Target, the bacterial divalent ion tolerance protein CutA1: MGTLPSPARCAMQDAPRKDKGRSPMPSMVYITASGPDEADAIAAALVERRLAACVNVLGPIRSVYRWEGAVEKATEVALIAKTADDRVQDLIGAVRSMHSYDVPCIVVLPVTTGNPDFLDWIHAETR

Starting antibody Fv: VH: QVQLVQSGAEVKKPGASVKVSCKAFGYTFTDHYMHWVRQAPGQGLEWVGWIYPNSGDTNYAQKFQGRVTMTRDTSISTAYMELSRLRSDDTAVYYCARGLGGSYVLAIWGQGTMVTVSS VL: DIQMTQSPSSVSASVGDRVTIACRASESVYFLVNWYQQRPGKAPQLLIYAANKLQSGVPSRFSGSGSGTDFTLTINSLQPEDFATYYCQQELTERPTFGGGTKLEIK

The predicted pose of the binder on its target:
Amino acid sequence: MGTLPSPARCAMQDAPRKDKGRSPMPSMVYITASGPDEADAIAAALVERRLAACVNVLGPIRSVYRWEGAVEKATEVALIAKTADDRVQDLIGAVRSMHSYDVPCIVVLPVTTGNPDFLDWIHAETR
Amino acid sequence: QVQLVQSGAEVKKPGASVKVSCKAFGYTFTDHYMHWVRQAPGQGLEWVGWIYPNSGDTNYAQKFQGRVTMTRDTSISTAYMELSRLRSDDTAVYYCARGLGGSYVLAIWGQGTMVTVSS
Amino acid sequence: DIQMTQSPSSVSASVGDRVTIACRASESVYFLVNWYQQRPGKAPQLLIYAANKLQSGVPSRFSGSGSGTDFTLTINSLQPEDFATYYCQQELTERPTFGGGTKLEIK
């Protein structure tokens, strides 16, 4: 399951919302997980619950960080979730409940522009 | 001090409707999904559905599609569940329950509302 | 929907016993299983979430384990207040489902 969704597949959804409100701009959410099992569970749950349109599991990363006065190293798994801005707080709450860390990395990166069909697809799949 | 307080017991005839309320205290009502779970006497827990109070979006168990309506009034931090065309097998205690953010971990439960459907 | 099957449906045990309750999902739910305790006449209470994390205030004699399809709740050294019904619940999907429950009775 490490396959990322193709932009061509995303472009098949072309209908805008009917109301006057325009879709909120999407956000990307950078998440690190303690290992691949945790990453897979987070990714599956976020998509199954429509809290993200897709989640890229980027694979293993080597982390270097300062903790209690010492520089430490760990192997983690990085993820990027793509979601609508109005889903972000629920996404954060869900990841916190699933995560093994007391203080997990969950950082929101606002999307300022992009392929309009892809941005619309993110909105549609998080309703 | 987080708590959910539900409306009182109801006795209904078959074919009627019932509307149960759930008032939230001690947290930002619009930030959390509100779930409804029922339990027939002597039986297990059965998920009915959820409402997201911010948007009013709902999701219902397939069994209840077309008979249940979940609504909310954000000005009084209250969620509602209405079940129509009642049958005797709808006799149950109906609970509201709140998750942790967008999670379905049901950490906070109301006291339950007994709904009795009898002729 | 994902079916959650609990076993046994009931168990009789004595204070001080160790009890294990099983829960099986019809397909993988990863570690996304929660456990609830319901004492007679009371609302359910969350015991364990994410398969093995204890909710705040839950005694350490409760523990959970499992991933994928097979999960267990273990109660070490039963206390009188532990005689209750226990439910598992999957939270992977947008329509969560509960197991049928396991009633723990005093011998």

The site was largely helical, with small or nonpolar residues (A41, A44, A45, G93, A94, M98) among charged ones (D40, E48, R49, R50, R87, D90). Target residues carry no prefix, while H: and L: mark the antibody's heavy and light chains, each numbered sequentially. Every structure and every effect on binding described here was computed, not measured.

The first candidate was L:L32->I + L:K53->W. In the starting design, L:L32 of CDR-L1 rested against M98, and L:K53 of CDR-L2 hydrogen-bonded to the H99 backbone. The predicted effect was strongly negative, and no reliable binding pose emerged. The bulky tryptophan may have broken the hydrogen bond, or the branched isoleucine may have fitted M98 poorly.

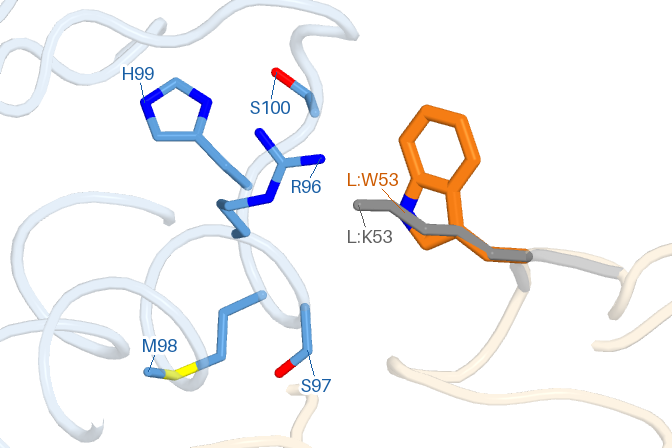
L:K53->W overlaid on the earlier pose, with the old side chain gray, the new one orange and target residues R96 to S100 blue. In every panel, a dashed line is a polar contact in that particular model; a bond that most other predictions lack is treated as absent in the text.

L:L92->Q replaced a CDR-L3 leucine that lay against A44, A45 and E48. This candidate came out far behind the start in the prediction and could not be placed with confidence. Alanine side chains offer a polar amide no hydrogen-bonding partner, which probably makes leucine the better match.

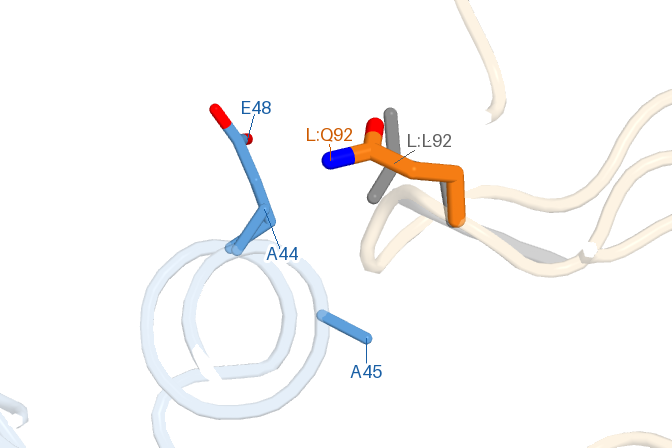
L:L92->Q beside target A44, A45 and E48.

Next came L:Y30->L + L:Y49->S + L:K53->H. L:Y30 of CDR-L1 covered D40, A41 and A44, the framework residue L:Y49 grazed S97, and L:K53 bonded to the H99 backbone. The combination was expected to reduce affinity sharply. Its pose was uncertain, and either the loss of the tyrosine rings or the shorter reach of histidine could have contributed.

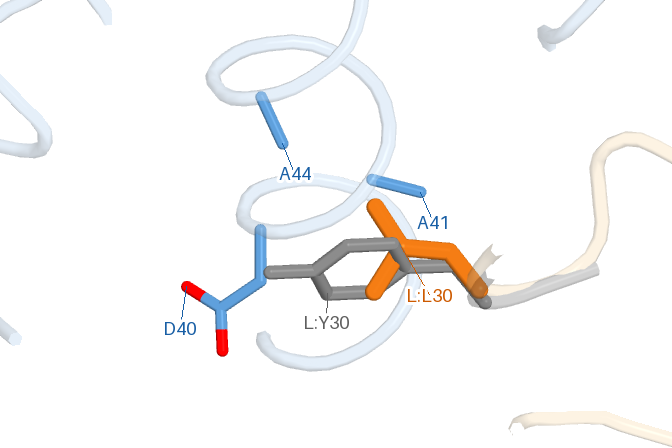
L:Y30->L overlaid on the earlier pose, with target D40, A41 and A44.

H:G101->T + H:S103->T + L:E91->D altered both CDR3 loops. H:G101 had lightly touched D90 and G93, and H:S103 had brushed R49, A94 and S97, while L:E91 held R49 through a salt bridge and a backbone hydrogen bond. The set was predicted to be beneficial and became the running best. H:T101 now packed against D90 and G93 and made a backbone-to-backbone hydrogen bond with A94, and H:T103 rested on A94. L:D91 kept both links to R49, and L:E94 gained packing against its salt-bridge partner R50. The threonines plausibly filled space along the helix and stiffened the loop, although no change was tested alone.

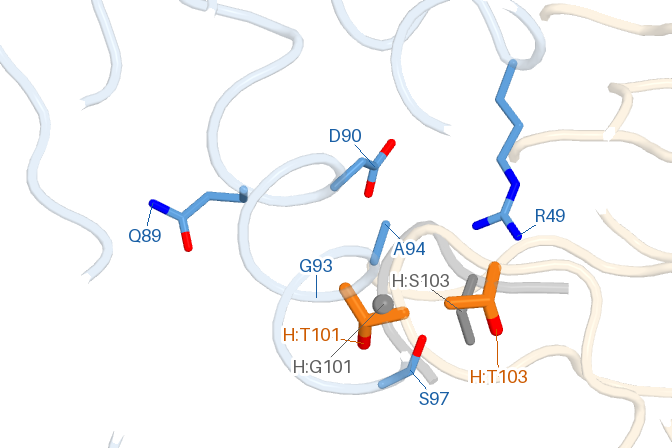
H:G101->T and H:S103->T with target R49, D90, G93, A94 and S97.

L:Y30->L was then tried by itself, replacing the ring that lay over D40, A41 and A44. The predicted effect was large and negative, with no dependable pose. Leucine is hydrophobic, but it probably cannot cover this shallow helical surface as a flat ring does.

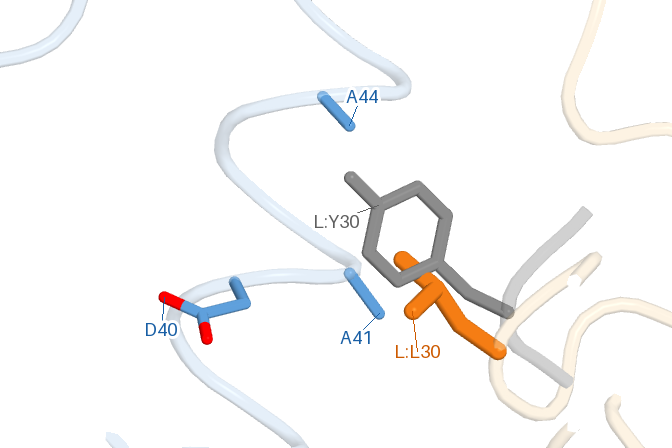
L:Y30->L facing target D40, A41 and A44.

H:G102->L + L:F31->K + L:D91->I involved CDR-H3, CDR-L1 and CDR-L3. In the running best, H:G102 made a backbone hydrogen bond to R49, L:F31 sat on A41 and M98, and L:D91 paired with R49. The candidate was predicted to be strongly deleterious, and its placement was unresolved. Plausible causes included crowding at the glycine position, a charge on a nonpolar patch and removal of the salt bridge.

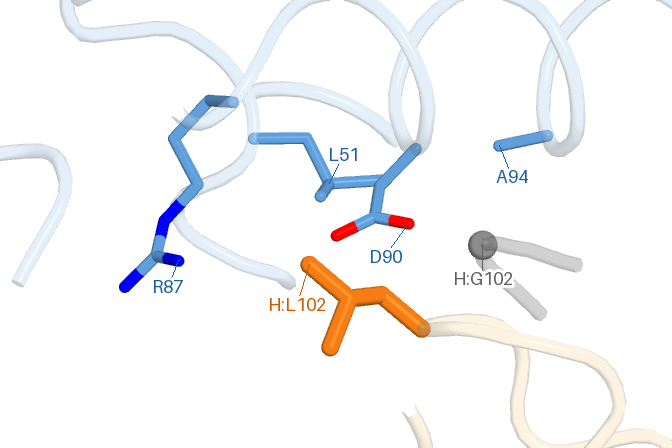
H:G102->L among target L51, R87, D90 and A94.

H:G102->D + H:Y104->F + L:F31->R changed the same glycine and phenylalanine, along with a CDR-H3 tyrosine that leaned on R49. It fell far behind the running best in the prediction, leaving no trustworthy contacts to examine. Like the previous candidate, it added a side chain at H:102 and a positive charge at L:31, suggesting a shared cause without identifying it.

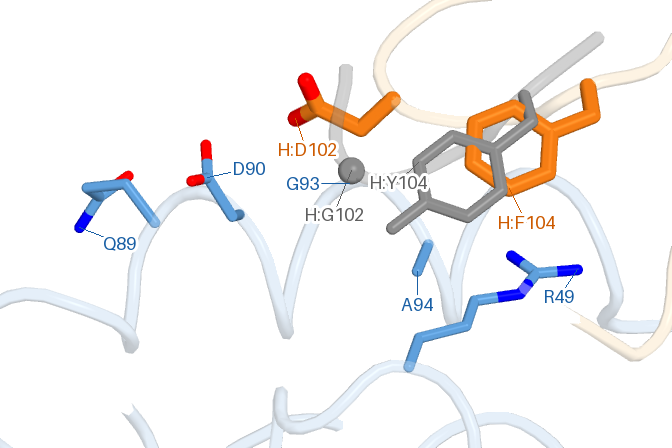
H:G102->D and H:Y104->F with target R49, D90, G93 and A94.

L:K53->L replaced a lysine that in the running best hydrogen-bonded to the backbones of both S97 and H99. It was expected to reduce affinity greatly, and no convincing pose was found. Lysine can donate hydrogen bonds to the carbonyls exposed at a helix end, whereas a leucine side chain cannot. The earlier candidates carrying tryptophan or histidine here were also consistent with a need for the long, charged donor.

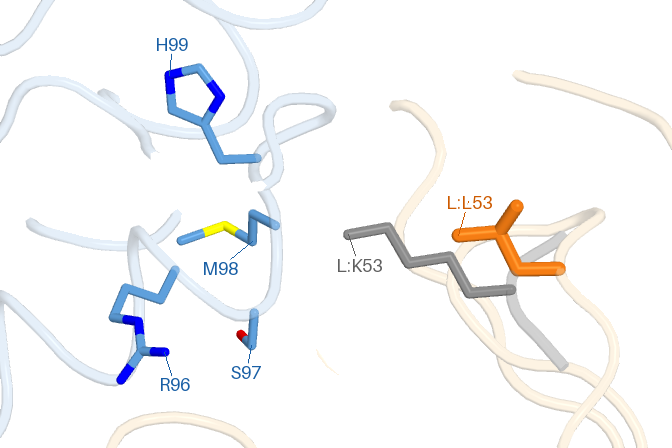
L:K53->L near target R96, S97, M98 and H99.

L:F31->V + L:L32->E + L:L92->W changed the two residues lying on M98, plus the leucine that covered A44, A45 and E48 and made a backbone hydrogen bond to R49. The predicted effect was strongly negative, and the complex could not be modelled reliably. Valine may have been too small, glutamate too polar or tryptophan too large.

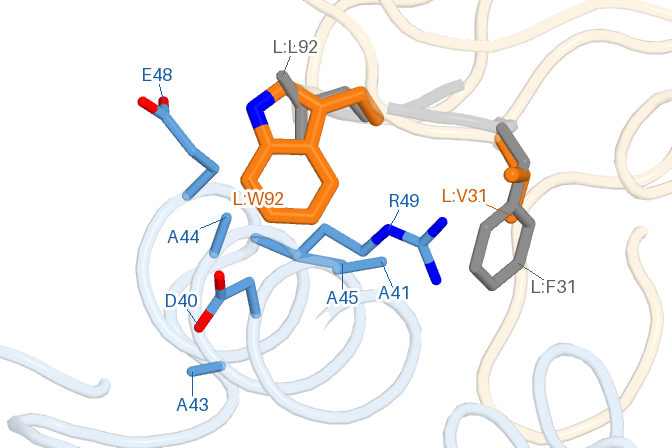
L:L92->W and L:F31->V overlaid on the earlier pose, with target A41, A44, A45, E48 and R49.

L:N52->K altered a CDR-L2 residue that had no persistent contact with the target. It came out ahead in the prediction and was carried forward. The lysine formed no lasting contact either, so the contacts did not explain the gain.

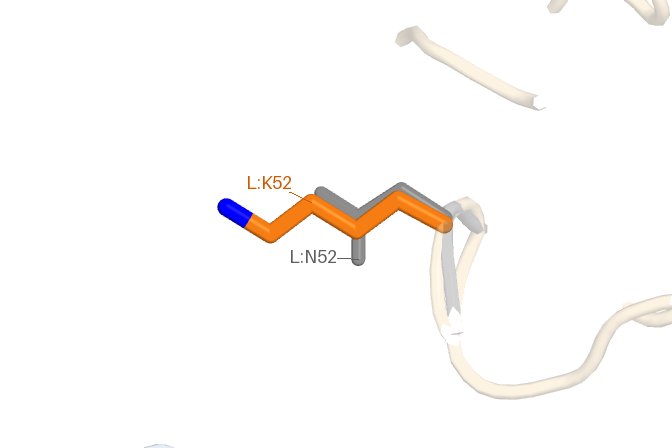
L:N52->K, with no target residue close enough to be drawn.

In CDR-H2, H:N54->D replaced another asparagine without a stable target partner. The change was expected to enhance affinity and joined the running best. The aspartate also made no steady contact, but nearby H:Y52 recovered the packing against D90 that it had shown at the start. A small adjustment of the loop may have been responsible.

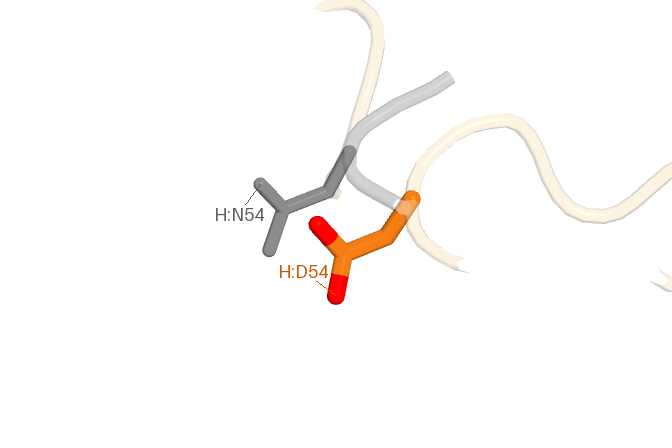
H:N54->D, with no target residue within drawing range.

H:G99->S + H:V105->I changed two CDR-H3 residues, neither in regular contact with the target. The predicted effect was positive, and both changes were kept. H:I105 just reached S97, and H:S99 still had no steady partner. Meanwhile, the H:T101 hydrogen bond to A94 was lost, as was the packing of H:T103 on A94 and of L:Y49 on S97. The contacts thus did not account for the gain, which might reflect better internal support of the loop.

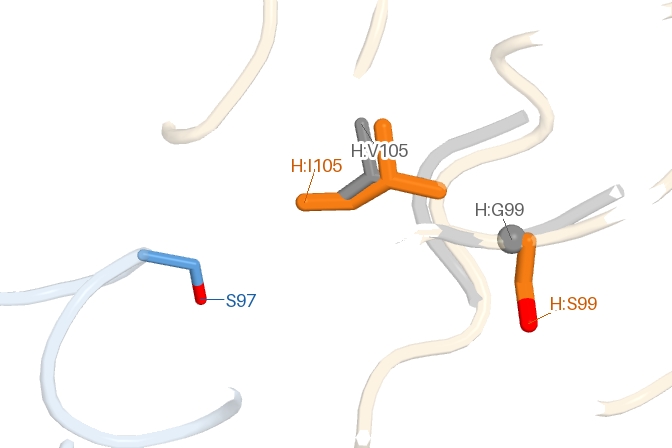
H:V105->I and H:G99->S with target S97.

H:T101->N replaced a threonine that by then packed only against G93. It was predicted to be about neutral, and the threonine stayed. The asparagine merely skimmed D90, G93 and A94. H:Y33 took over hydrogen bonding and packing at D90 from H:Y52, and H:Y104 lost its packing on R49, so gains and losses may have roughly cancelled.

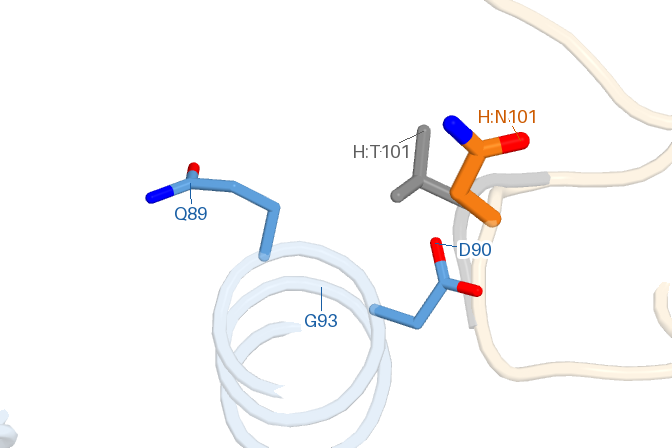
H:T101->N beside target Q89, D90 and G93.

L:Y30->K + L:T93->S changed the tyrosine over D40, A41 and A44 and a CDR-L3 threonine in marginal contact with E48. The pair came out behind in the prediction. L:K30 packed only against A41, L:S93 remained marginal, and L:Y49 regained its packing on S97. Reduced coverage of the helix was the likelier cause, in line with the result for leucine at L:30.

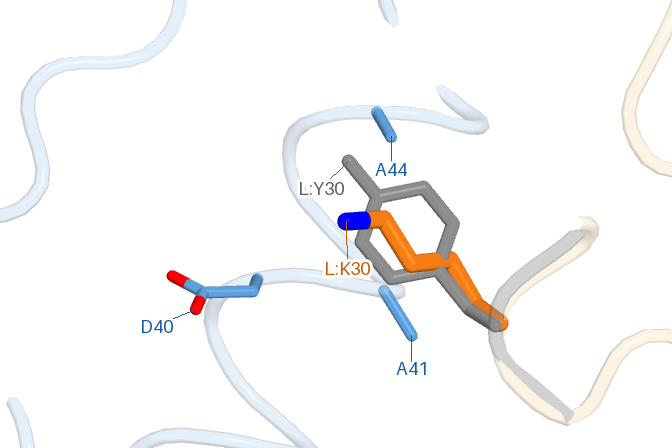
L:Y30->K with target D40, A41 and A44.

H:T103->K replaced a CDR-H3 threonine that now only brushed R49, G93, A94 and S97. It was predicted to be strongly deleterious and was not kept. The lysine hydrogen-bonded to the R49 backbone and packed against R49 and L51, and L:Y49 settled on S97. However, H:Y33 lost its hydrogen bond to R87, and H:Y52 lost both its bond and its packing with D90. The long side chain may have gained local contacts by pushing the heavy chain away from that helix.

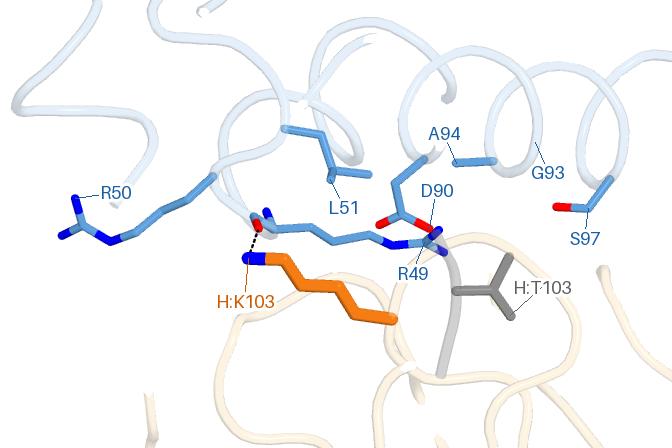
H:T103->K among target R49, R50, L51, D90, G93, A94 and S97.

The best design overall carried H:N54->D + H:G99->S + H:G101->T + H:S103->T + H:V105->I + L:N52->K + L:E91->D. It came out far ahead of the start in the prediction, with a confidently modelled interface.

Final sequence: VH: QVQLVQSGAEVKKPGASVKVSCKAFGYTFTDHYMHWVRQAPGQGLEWVGWIYPDSGDTNYAQKFQGRVTMTRDTSISTAYMELSRLRSDDTAVYYCARSLTGTYILAIWGQGTMVTVSS VL: DIQMTQSPSSVSASVGDRVTIACRASESVYFLVNWYQQRPGKAPQLLIYAAKKLQSGVPSRFSGSGSGTDFTLTINSLQPEDFATYYCQQDLTERPTFGGGTKLEIK

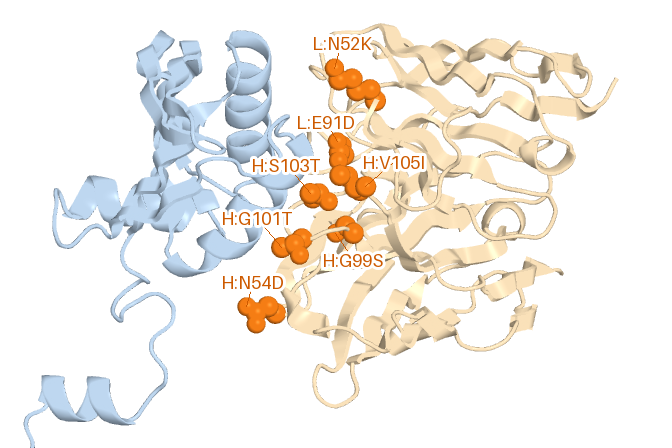
The final complex, with the target pale blue, the antibody pale orange and side chains that differ from the start as orange spheres.

Against this target, the predictions favored broad nonpolar coverage by the light chain: a tyrosine ring at L:30 over D40, A41 and A44, and leucine at L:92 over A44, A45 and E48. Hydrophobic L:F31 and L:L32 covered M98, although they were varied only in combinations. The polar anchors were lysine at L:53 for the S97 and H99 backbones, an acidic residue at L:91 for R49, and the never-varied L:E94 for R50.

In the heavy chain, the favored design kept tyrosines at H:33, H:52 and H:104 against R87, D90 and R49, respectively, with compact residues at H:101 and H:103 flanking glycine at H:102. Further predicted gains came from positions outside the main contacts. The predictions argued against removing the ring at L:30, making L:92 polar, replacing the lysine at L:53 or placing a long, charged side chain at H:103, and less certainly against charge near M98 or a side chain at H:102.